Side-chain edits in an antibody Fv against Mycobacterium tuberculosis Rho

Target, the RNA-binding domain of transcription termination factor Rho: VQPVAGILDVLDNYAFVRTSGYLPGPHDVYVSMNMVRKNGMRRGDAVTGAVRVPKEGEQPNQRQKFNPLVRLDSINGGS

Starting Fv: VH: EVQLVQSGAEVKKPGASVKVSCKASGYTFTNFAMHWVRQAPGQGLEWIGYINLSDGDITYRRKFQGRVTMTADTSTSTVYMELSSLRSEDTAVYYCARSNDQYFPFMGFAYWGQGTLVTVSS VL: DVQVTQSPSSLSASVGDRVTITCRSSQSLTPKRGIKPLSWYLHKPGKAPQLLIYEASKLESGVPDRFSGSGSGTDFTLTISSLQPEDFATYYCQQAKFGLITFGQGTKVEIK

Backbone model:
Amino acid sequence: VQPVAGILDVLDNYAFVRTSGYLPGPHDVYVSMNMVRKNGMRRGDAVTGAVRVPKEGEQPNQRQKFNPLVRLDSINGGS
Amino acid sequence: EVQLVQSGAEVKKPGASVKVSCKASGYTFTNFAMHWVRQAPGQGLEWIGYINLSDGDITYRRKFQGRVTMTADTSTSTVYMELSSLRSEDTAVYYCARSNDQYFPFMGFAYWGQGTLVTVSS
Amino acid sequence: DVQVTQSPSSLSASVGDRVTITCRSSQSLTPKRGIKPLSWYLHKPGKAPQLLIYEASKLESGVPDRFSGSGSGTDFTLTISSLQPEDFATYYCQQAKFGLITFGQGTKVEIK
Repeated sequence: VQPVAGILDVLDNYAFVRTSGYLPGPHDVYVSMNMVRKNGMRRGDAVTGAVRVPKEGEQPNQRQKFNPLVRLDSINGGS
Repeated sequence: EVQLVQSGAEVKKPGASVKVSCKASGYTFTNFAMHWVRQAPGQGLEWIGYINLSDGDITYRRKFQGRVTMTADTSTSTVYMELSSLRSEDTAVYYCARSNDQYFPFMGFAYWGQGTLVTVSS
Repeated sequence: DVQVTQSPSSLSASVGDRVTITCRSSQSLTPKRGIKPLSWYLHKPGKAPQLLIYEASKLESGVPDRFSGSGSGTDFTLTISSLQPEDFATYYCQQAKFGLITFGQGTKVEIK
């Protein structure tokens, strides 16, 4: 896993952590609504956590467009 | 190779419930979402909802809220869709369909089960 | 809720014809940056639907290149450059904006 920080953009049924500065759009981190609800997250929150990146070698039937947030570490500097 | 094998056809009376299974193989079961889609006779495709096994997220189309339950058994790599309080308009072919991408469930469905005909009649 | 409407509802065509089907959504599917959550499927009676196009324009593996997708915003198009006998089917667009999925009503392509 790798560290991530960014601003939460919440849609109706899922969210993204928008990472600052380097890789807009295609490198946004996917956040499930389960995680949003369980942690009381809101659009615009500053989020830190961990992301799962794919291992080497793409397989045709197991592709991964977005890396998922797998651990939430802080919301707006607090838990 | 990815395969989704569904349970066989069902005949039910109004008011009953049906539970359709979808056994998956050929991929990492717990990394993907499974969607359910139906087609009533003479009608188009209708999305019912999904269960995302990677994070436990379950979402149903509002029309089915309260009547549908989706569950999974990871030991058998099987997803279930149960529809209760059946009516004649629930007569349809029911498909399971796997999300195209790991984790993110909304990039289309490349893999589909063979379909399960559910007939609701008096 | 985002709705999608296909046009036409049906058409008749001959083998070799160029066929164009449109899908219009009630809300833009192309945010300033991100993906276009629109897919196209082919469906024949008695068979499972077959994914043709995802992300509006990307061809699914194993699908012949006579199929192509284009569009942005609210207007999307599936094109079959030269219709083949196996292409007579019903076609559906599918949107997934906001994580809620709707299919178009379908476009039946029949032999003339």

The site has two main parts. Target loop Q62–P68, which carries the basic R63 and K65, meets VH CDR-H1, VH CDR-H3 and VL CDR-L2. An aromatic patch of Y14, F16, Y30 and F66 holds VH F104, while the neighboring L11–N13 meets VL CDR-L3. Binder residues are marked VH or VL, unmarked residues are the target's, and numbering is sequential along each chain.

All structures are models, and all outcomes are computed from them rather than measured. Each design is compared with the parent, the best design up to that point.

Design 1. VL G99L replaces a CDR-L3 glycine that only grazes N13 and Y14. The design is predicted to bind far more tightly and becomes the parent. The leucine makes no stable target contact, although VL K97 gains a backbone hydrogen bond to N13. Direct contacts do not explain the gain; replacing a flexible glycine may steady the loop.

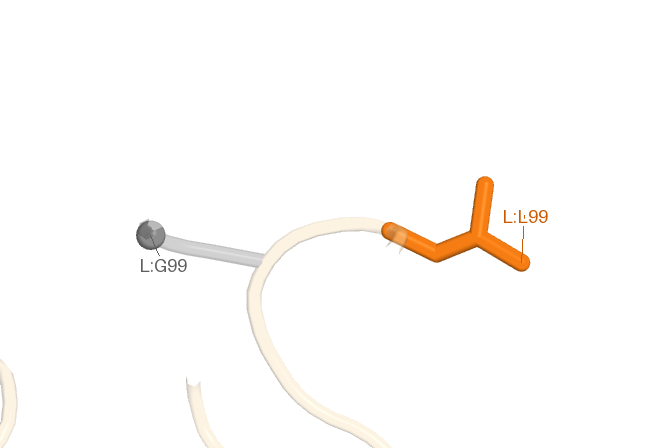
VL G99L, with the old binder overlaid on the new pose, the old residue gray and the new orange; target residues, otherwise blue, are too distant to appear. The close-ups each come from a single predicted structure, whose polar contacts are dashed; the text goes by what most predictions agree on, which may be fewer bonds.

Design 2. VL P31D and VL P37F replace CDR-L1 prolines that lack lasting target contacts. The pair comes out slightly ahead in the prediction and is carried forward. VL D31 lies against L11 and hydrogen-bonds to Y14, while VL F37 packs against Y14. Giving this tyrosine both polar and aromatic partners plausibly helps, though neither edit is isolated.

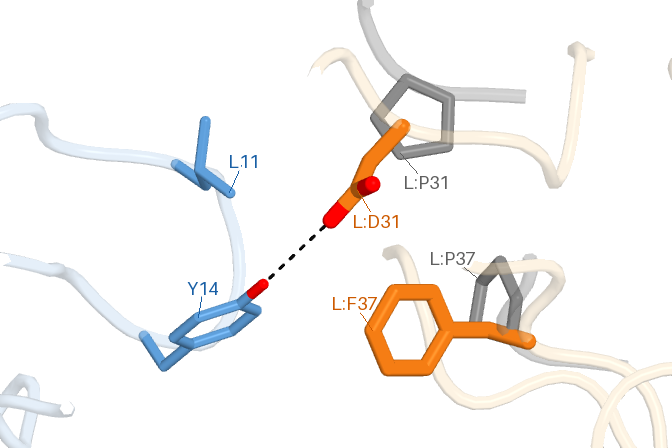
VL P31D and VL P37F with target L11 and Y14.

Design 3. The edits are VH Q102E, VH Y103L and VL K97H. In the parent, the glutamine hydrogen-bonds to the Q62 and R63 backbones, the tyrosine touches R52, Q64 and P68, and the lysine's backbone bonds to N13. The combination is predicted to be very damaging. VH E102 pairs with R52, VH L103 shifts toward Y30 and F66, and VL H97 bonds to D12. VH T28 and VH F32 lose Q62, suggesting a loosened hold on the target loop.

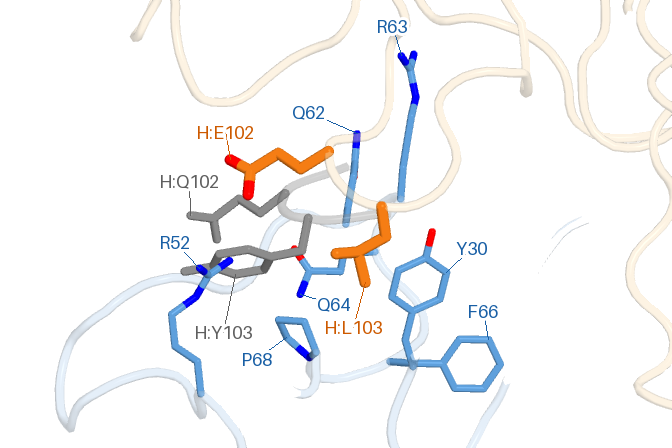
VH Y103L and VH Q102E with target Y30, R52, Q62–Q64, F66 and P68.

Design 4. VH F32T and VH Y103N remove aromatic rings, the first resting on Q62 and the second on R52, Q64 and P68. Predicted binding is far weaker. VH T32 scarcely reaches Q62, and VH N103 hydrogen-bonds to Y30 and the K65 and F66 backbones. These polar contacts apparently cannot replace the rings' packing.

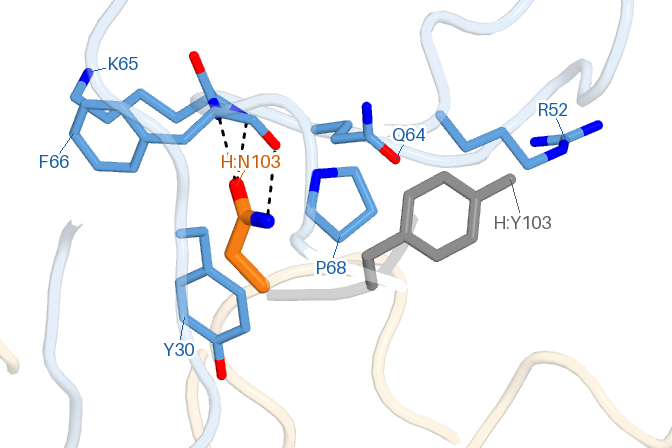
VH Y103N with target Y30, R52, Q64–F66 and P68.

Design 5. This design combines VH D101Y, VH Q102M and VL L100V. The parent's aspartate forms a salt bridge with R63, its glutamine holds Q62 and R63, and its leucine touches N13. The edits are predicted to be tolerated, without gain, so the parent stays. VH Y101 lies along R63–K65, VH M102 keeps the backbone bond to R63, and VL V100 leaves N13. Broader packing may offset the lost polar bonds.

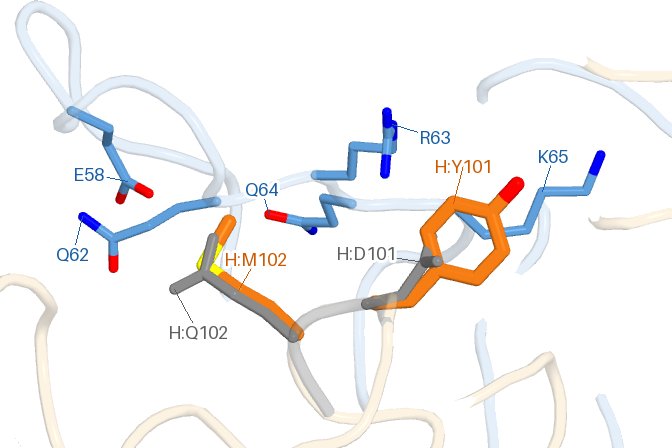
VH Q102M and VH D101Y with target E58 and Q62–K65.

Design 6. VH D101Q, VH M107W and VL K97N alter residues that respectively pair with R63, touch F66 and bond to N13 through the backbone. The design falls far behind in the prediction. It yields no reliable pose, so contacts cannot show which edit is responsible.

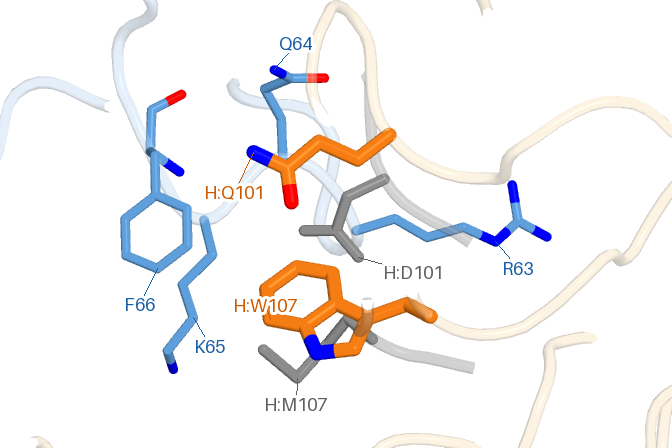
VH D101Q and VH M107W with target R63–F66.

Design 7. VH Y103M replaces the ring against R52, Q64 and P68, VL R33F an arginine spanning Y14, F16, P24 and F66, and VL I35L another neighbor of F66. Together they are predicted to be very harmful. The modelled placement is too uncertain to suggest why.

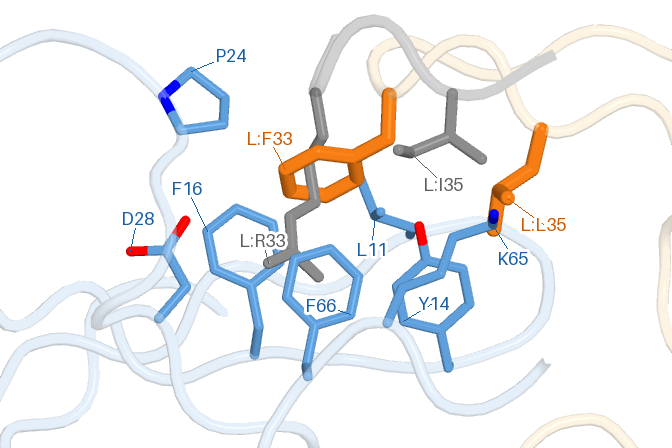
VL R33F and VL I35L with target residues including Y14, F16, P24 and F66.

Design 8. VH F104I changes the phenylalanine seated among Y14, Y30 and F66, and VH P105M a proline that brushes Y30. The design is predicted to bind far more weakly. No dependable pose emerges; lost aromatic packing and a less constrained CDR-H3 are both possible causes.

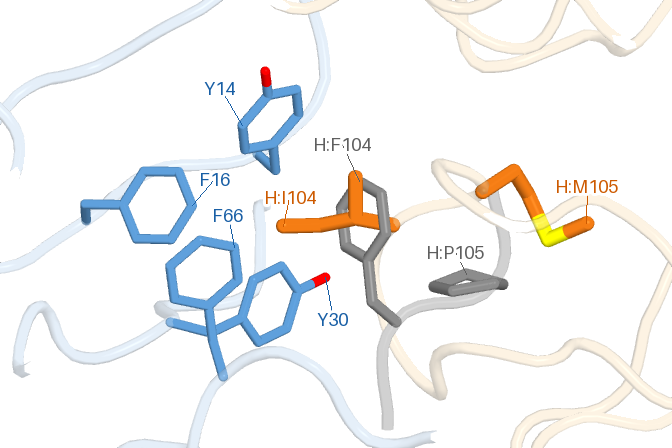
VH F104I and VH P105M, with the old binder overlaid on the new pose, beside target Y14, F16, Y30 and F66.

Design 9. VH D101Y and VH Q102N edit the pair holding Q62, R63 and K65, while VL D31S replaces the aspartate at L11 and Y14. The prediction puts this design far behind. VH Y101 rests on R63 and K65, VH N102 bonds to Q62–Q64, and VL S31 loses contact. VH CDR-H1 contacts with Q62 also disappear, so both parts of the site may suffer.

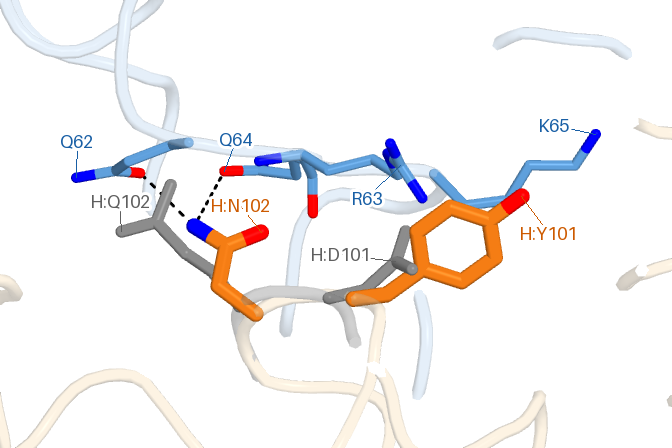
VH Q102N and VH D101Y with target Q62–K65.

Design 10. VH N100E adds a negative charge where asparagine hydrogen-bonds to R63. The edit is predicted to be harmful. VH E100 forms a salt bridge with R63, but VH D101 loses its own. The adjacent acids may compete for the arginine, adding repulsion and a desolvation cost for little return.

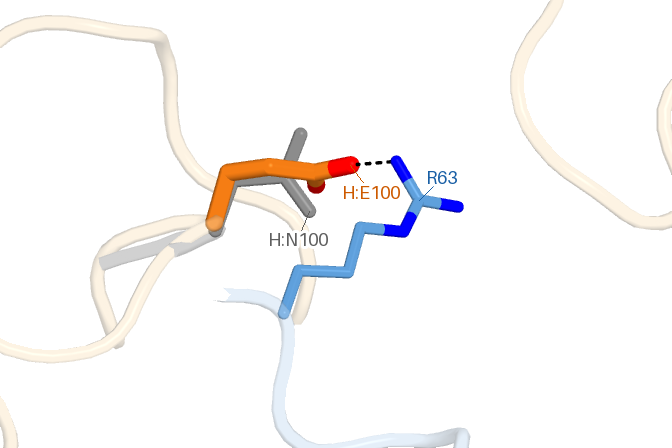
VH N100E with target R63.

Design 11. VH F106S and VL L99T change residues contacting N13, and VL R33K changes the arginine across Y14, F16, P24 and F66. The set is predicted to be severely damaging. VH S106 only skims K65, VL T99 has no persistent partner, and VL K33 keeps F16 while pairing with D28. Reduced packing and lost salt bridges to R63 and D9 probably outweigh the new pairing.

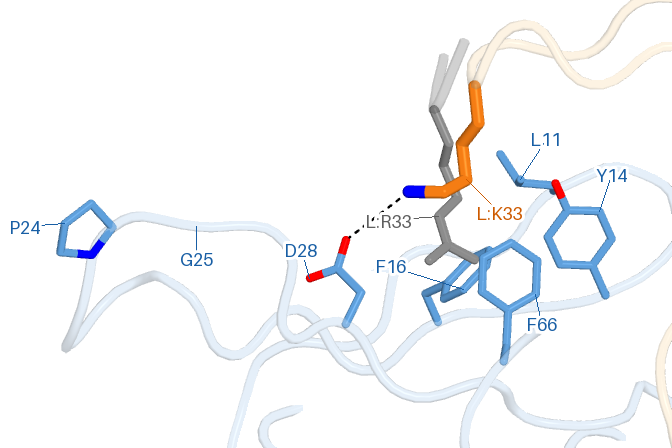
VL R33K with target residues including Y14, F16, P24, D28 and F66.

Design 12. VH F32Y, VH N100E and VL K32Y replace, in order, a ring on Q62, an amide bonded to R63 and a lysine paired with D9. The design comes out far behind in the prediction. VH Y32 hardly meets Q62, VH E100 pairs with R63, and VL Y32 moves to R18 and D28. VH N100E is already unfavorable alone, and giving up D9 and Q62 contacts may add to the cost.

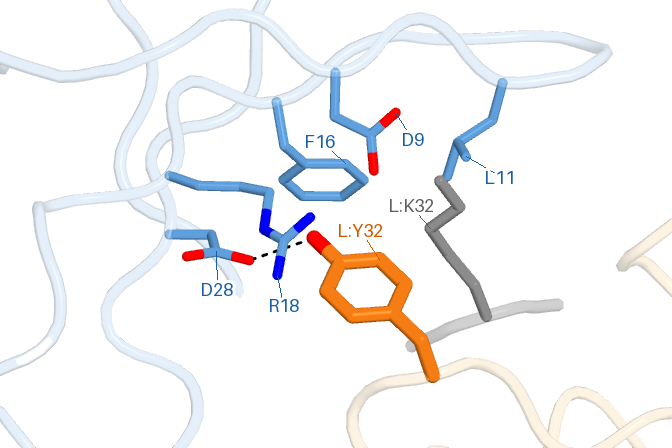
VL K32Y with target D9, L11, F16, R18 and D28.

Design 13. VH D101F removes the aspartate that pairs with R63 and bonds to the K65 backbone. It is predicted to be harmless but no better, and is not kept. The ring lies along R63, Q64 and K65, whose long side chains seem to offer enough packing to compensate.

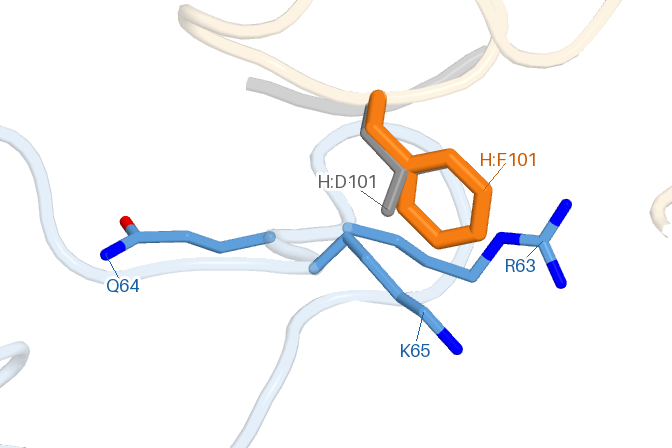
VH D101F with target R63, Q64 and K65.

Design 14. VH N52D changes a marginal neighbor of Y30, while VH D101F and VH Q102E change the pair on Q62, R63 and K65. Predicted binding is probably weaker. VH D52 makes no stable contact, VH F101 touches R63 and K65, and VH E102 pairs with R52 but approaches the acidic E58. Since VH D101F alone is tolerated, the new acids are the likelier liability.

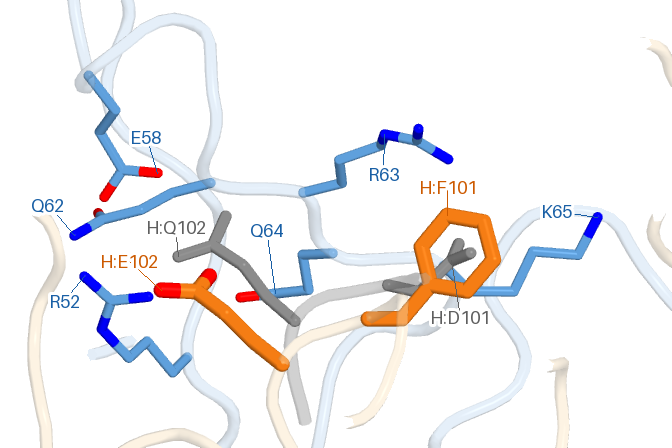
VH Q102E and VH D101F with target R52, E58 and Q62–K65.

Design 15. VH S54F enlarges a CDR-H2 serine with no regular target partner, and VH N100L replaces the amide bonded to R63. The design comes out level in the prediction, leaving the parent unchanged. VH F54 reaches P68 and V70, and VH L100 leans on R63. Packing lost at R52, F66 and D12 may cancel these additions.

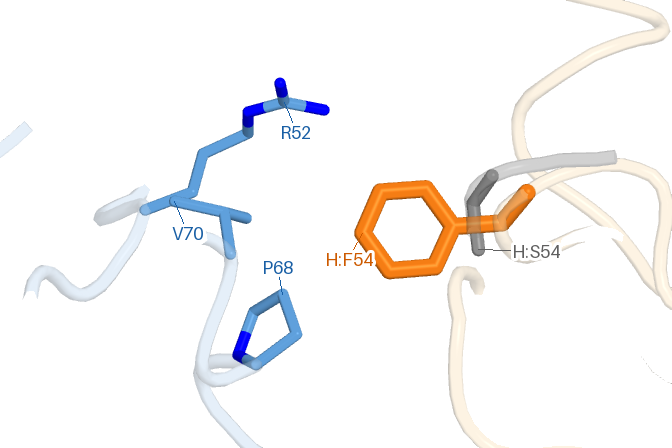
VH S54F with target R52, P68 and V70.

Design 16. The edits are VH N100L, VL K32R and VL L100T. The old asparagine bonds to R63, the lysine contacts D9 and L11, and the leucine touches N13. The set is predicted to be slightly advantageous and becomes the parent. VH L100 packs against R63, VL T100 releases N13, and VL K97 gains a salt bridge to D12. VL R32 keeps the D9 salt bridge and adds a bond to the V10 backbone, despite nearby R43. Arginine's extra hydrogen-bond donors may help, but no edit can be credited alone.

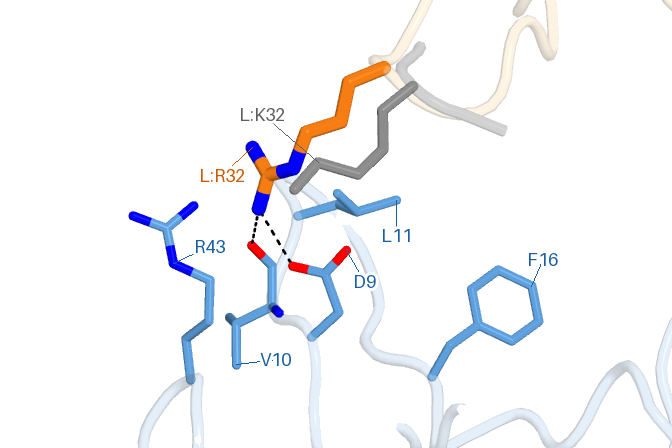
VL K32R with target D9, V10, L11, F16 and R43.

Design 17. VH F32Y, VH D101Y and VH Q102M alter residues that together grip Q62–K65. The design is predicted to bind more weakly than the new parent. All three still touch the loop, and VH Y32 bonds to the R63 backbone, but VH V2, VH G26 and VH Y27 lose N61 or Q62. The latter two edits are tolerated in design 5, which points tentatively to the hydroxyl of VH Y32, although the background differs.

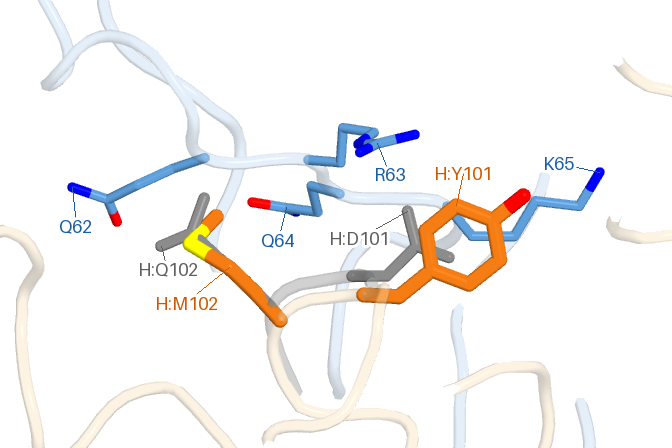
VH Q102M and VH D101Y with target Q62–K65.

Design 18. VH F32Y modifies the ring on Q62, and VL R32W replaces the arginine engaging D9, V10 and L11. The pair is predicted to be damaging. VH Y32 makes only glancing contact, and its neighbors again lose N61 and Q62. VL W32 spreads over D9, F16, R18 and P24 but cannot form a salt bridge. Either loss could account for the result.

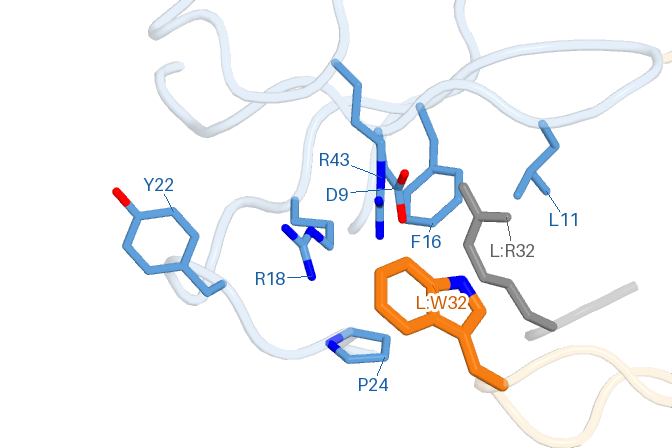
VL R32W with target residues including D9, F16, R18 and P24.

Design 16 is the best overall, with a confidently modelled interface and far tighter predicted binding than the start. It carries VH N100L, VL P31D, VL K32R, VL P37F, VL G99L and VL L100T.

Final Fv: VH: EVQLVQSGAEVKKPGASVKVSCKASGYTFTNFAMHWVRQAPGQGLEWIGYINLSDGDITYRRKFQGRVTMTADTSTSTVYMELSSLRSEDTAVYYCARSLDQYFPFMGFAYWGQGTLVTVSS VL: DVQVTQSPSSLSASVGDRVTITCRSSQSLTDRRGIKFLSWYLHKPGKAPQLLIYEASKLESGVPDRFSGSGSGTDFTLTISSLQPEDFATYYCQQAKFLTITFGQGTKVEIK

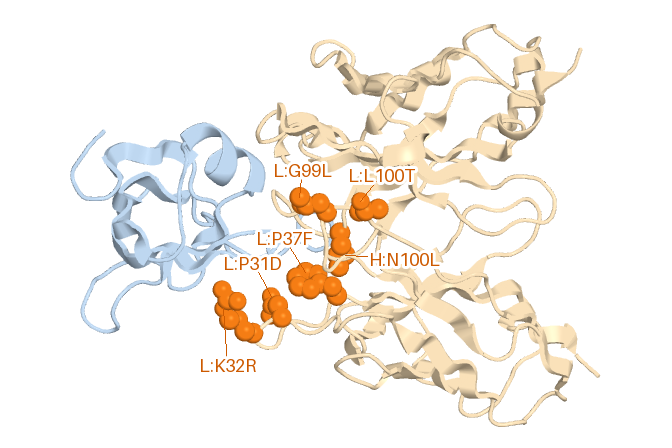
The final complex, with the target pale blue, the binder pale orange and side chains that differ from the start as orange spheres.

The predictions favor a binder that holds both the N61–P68 loop and the aromatic patch. On the loop, they favor phenylalanine at VH 32 and threonine at VH 28 against Q62, glutamine at VH 102 along the backbone, and tyrosine at VH 103 against Q64 and P68. Beside R63, VH 100 suits neutral leucine or asparagine, while VH 101 accepts aspartate or an aromatic ring.

At the patch, the favored arrangement has phenylalanine at VH 104, with VL D31 and VL F37 meeting Y14. Nearby, it retains VH F106 and VL R33 and places a basic side chain at VL 32 against D9. Most of these preferences rest on combined edits. The clearest single gain is leucine for glycine at VL 99, possibly through loop shape.

The predictions argue against a second acid at VH 100. Less directly, they disfavor glutamate at VH 102, tyrosine at VH 32, aromatic residues at VL 32 and removal of the CDR-H3 rings. A new salt bridge is not enough to improve a design when existing contacts are displaced.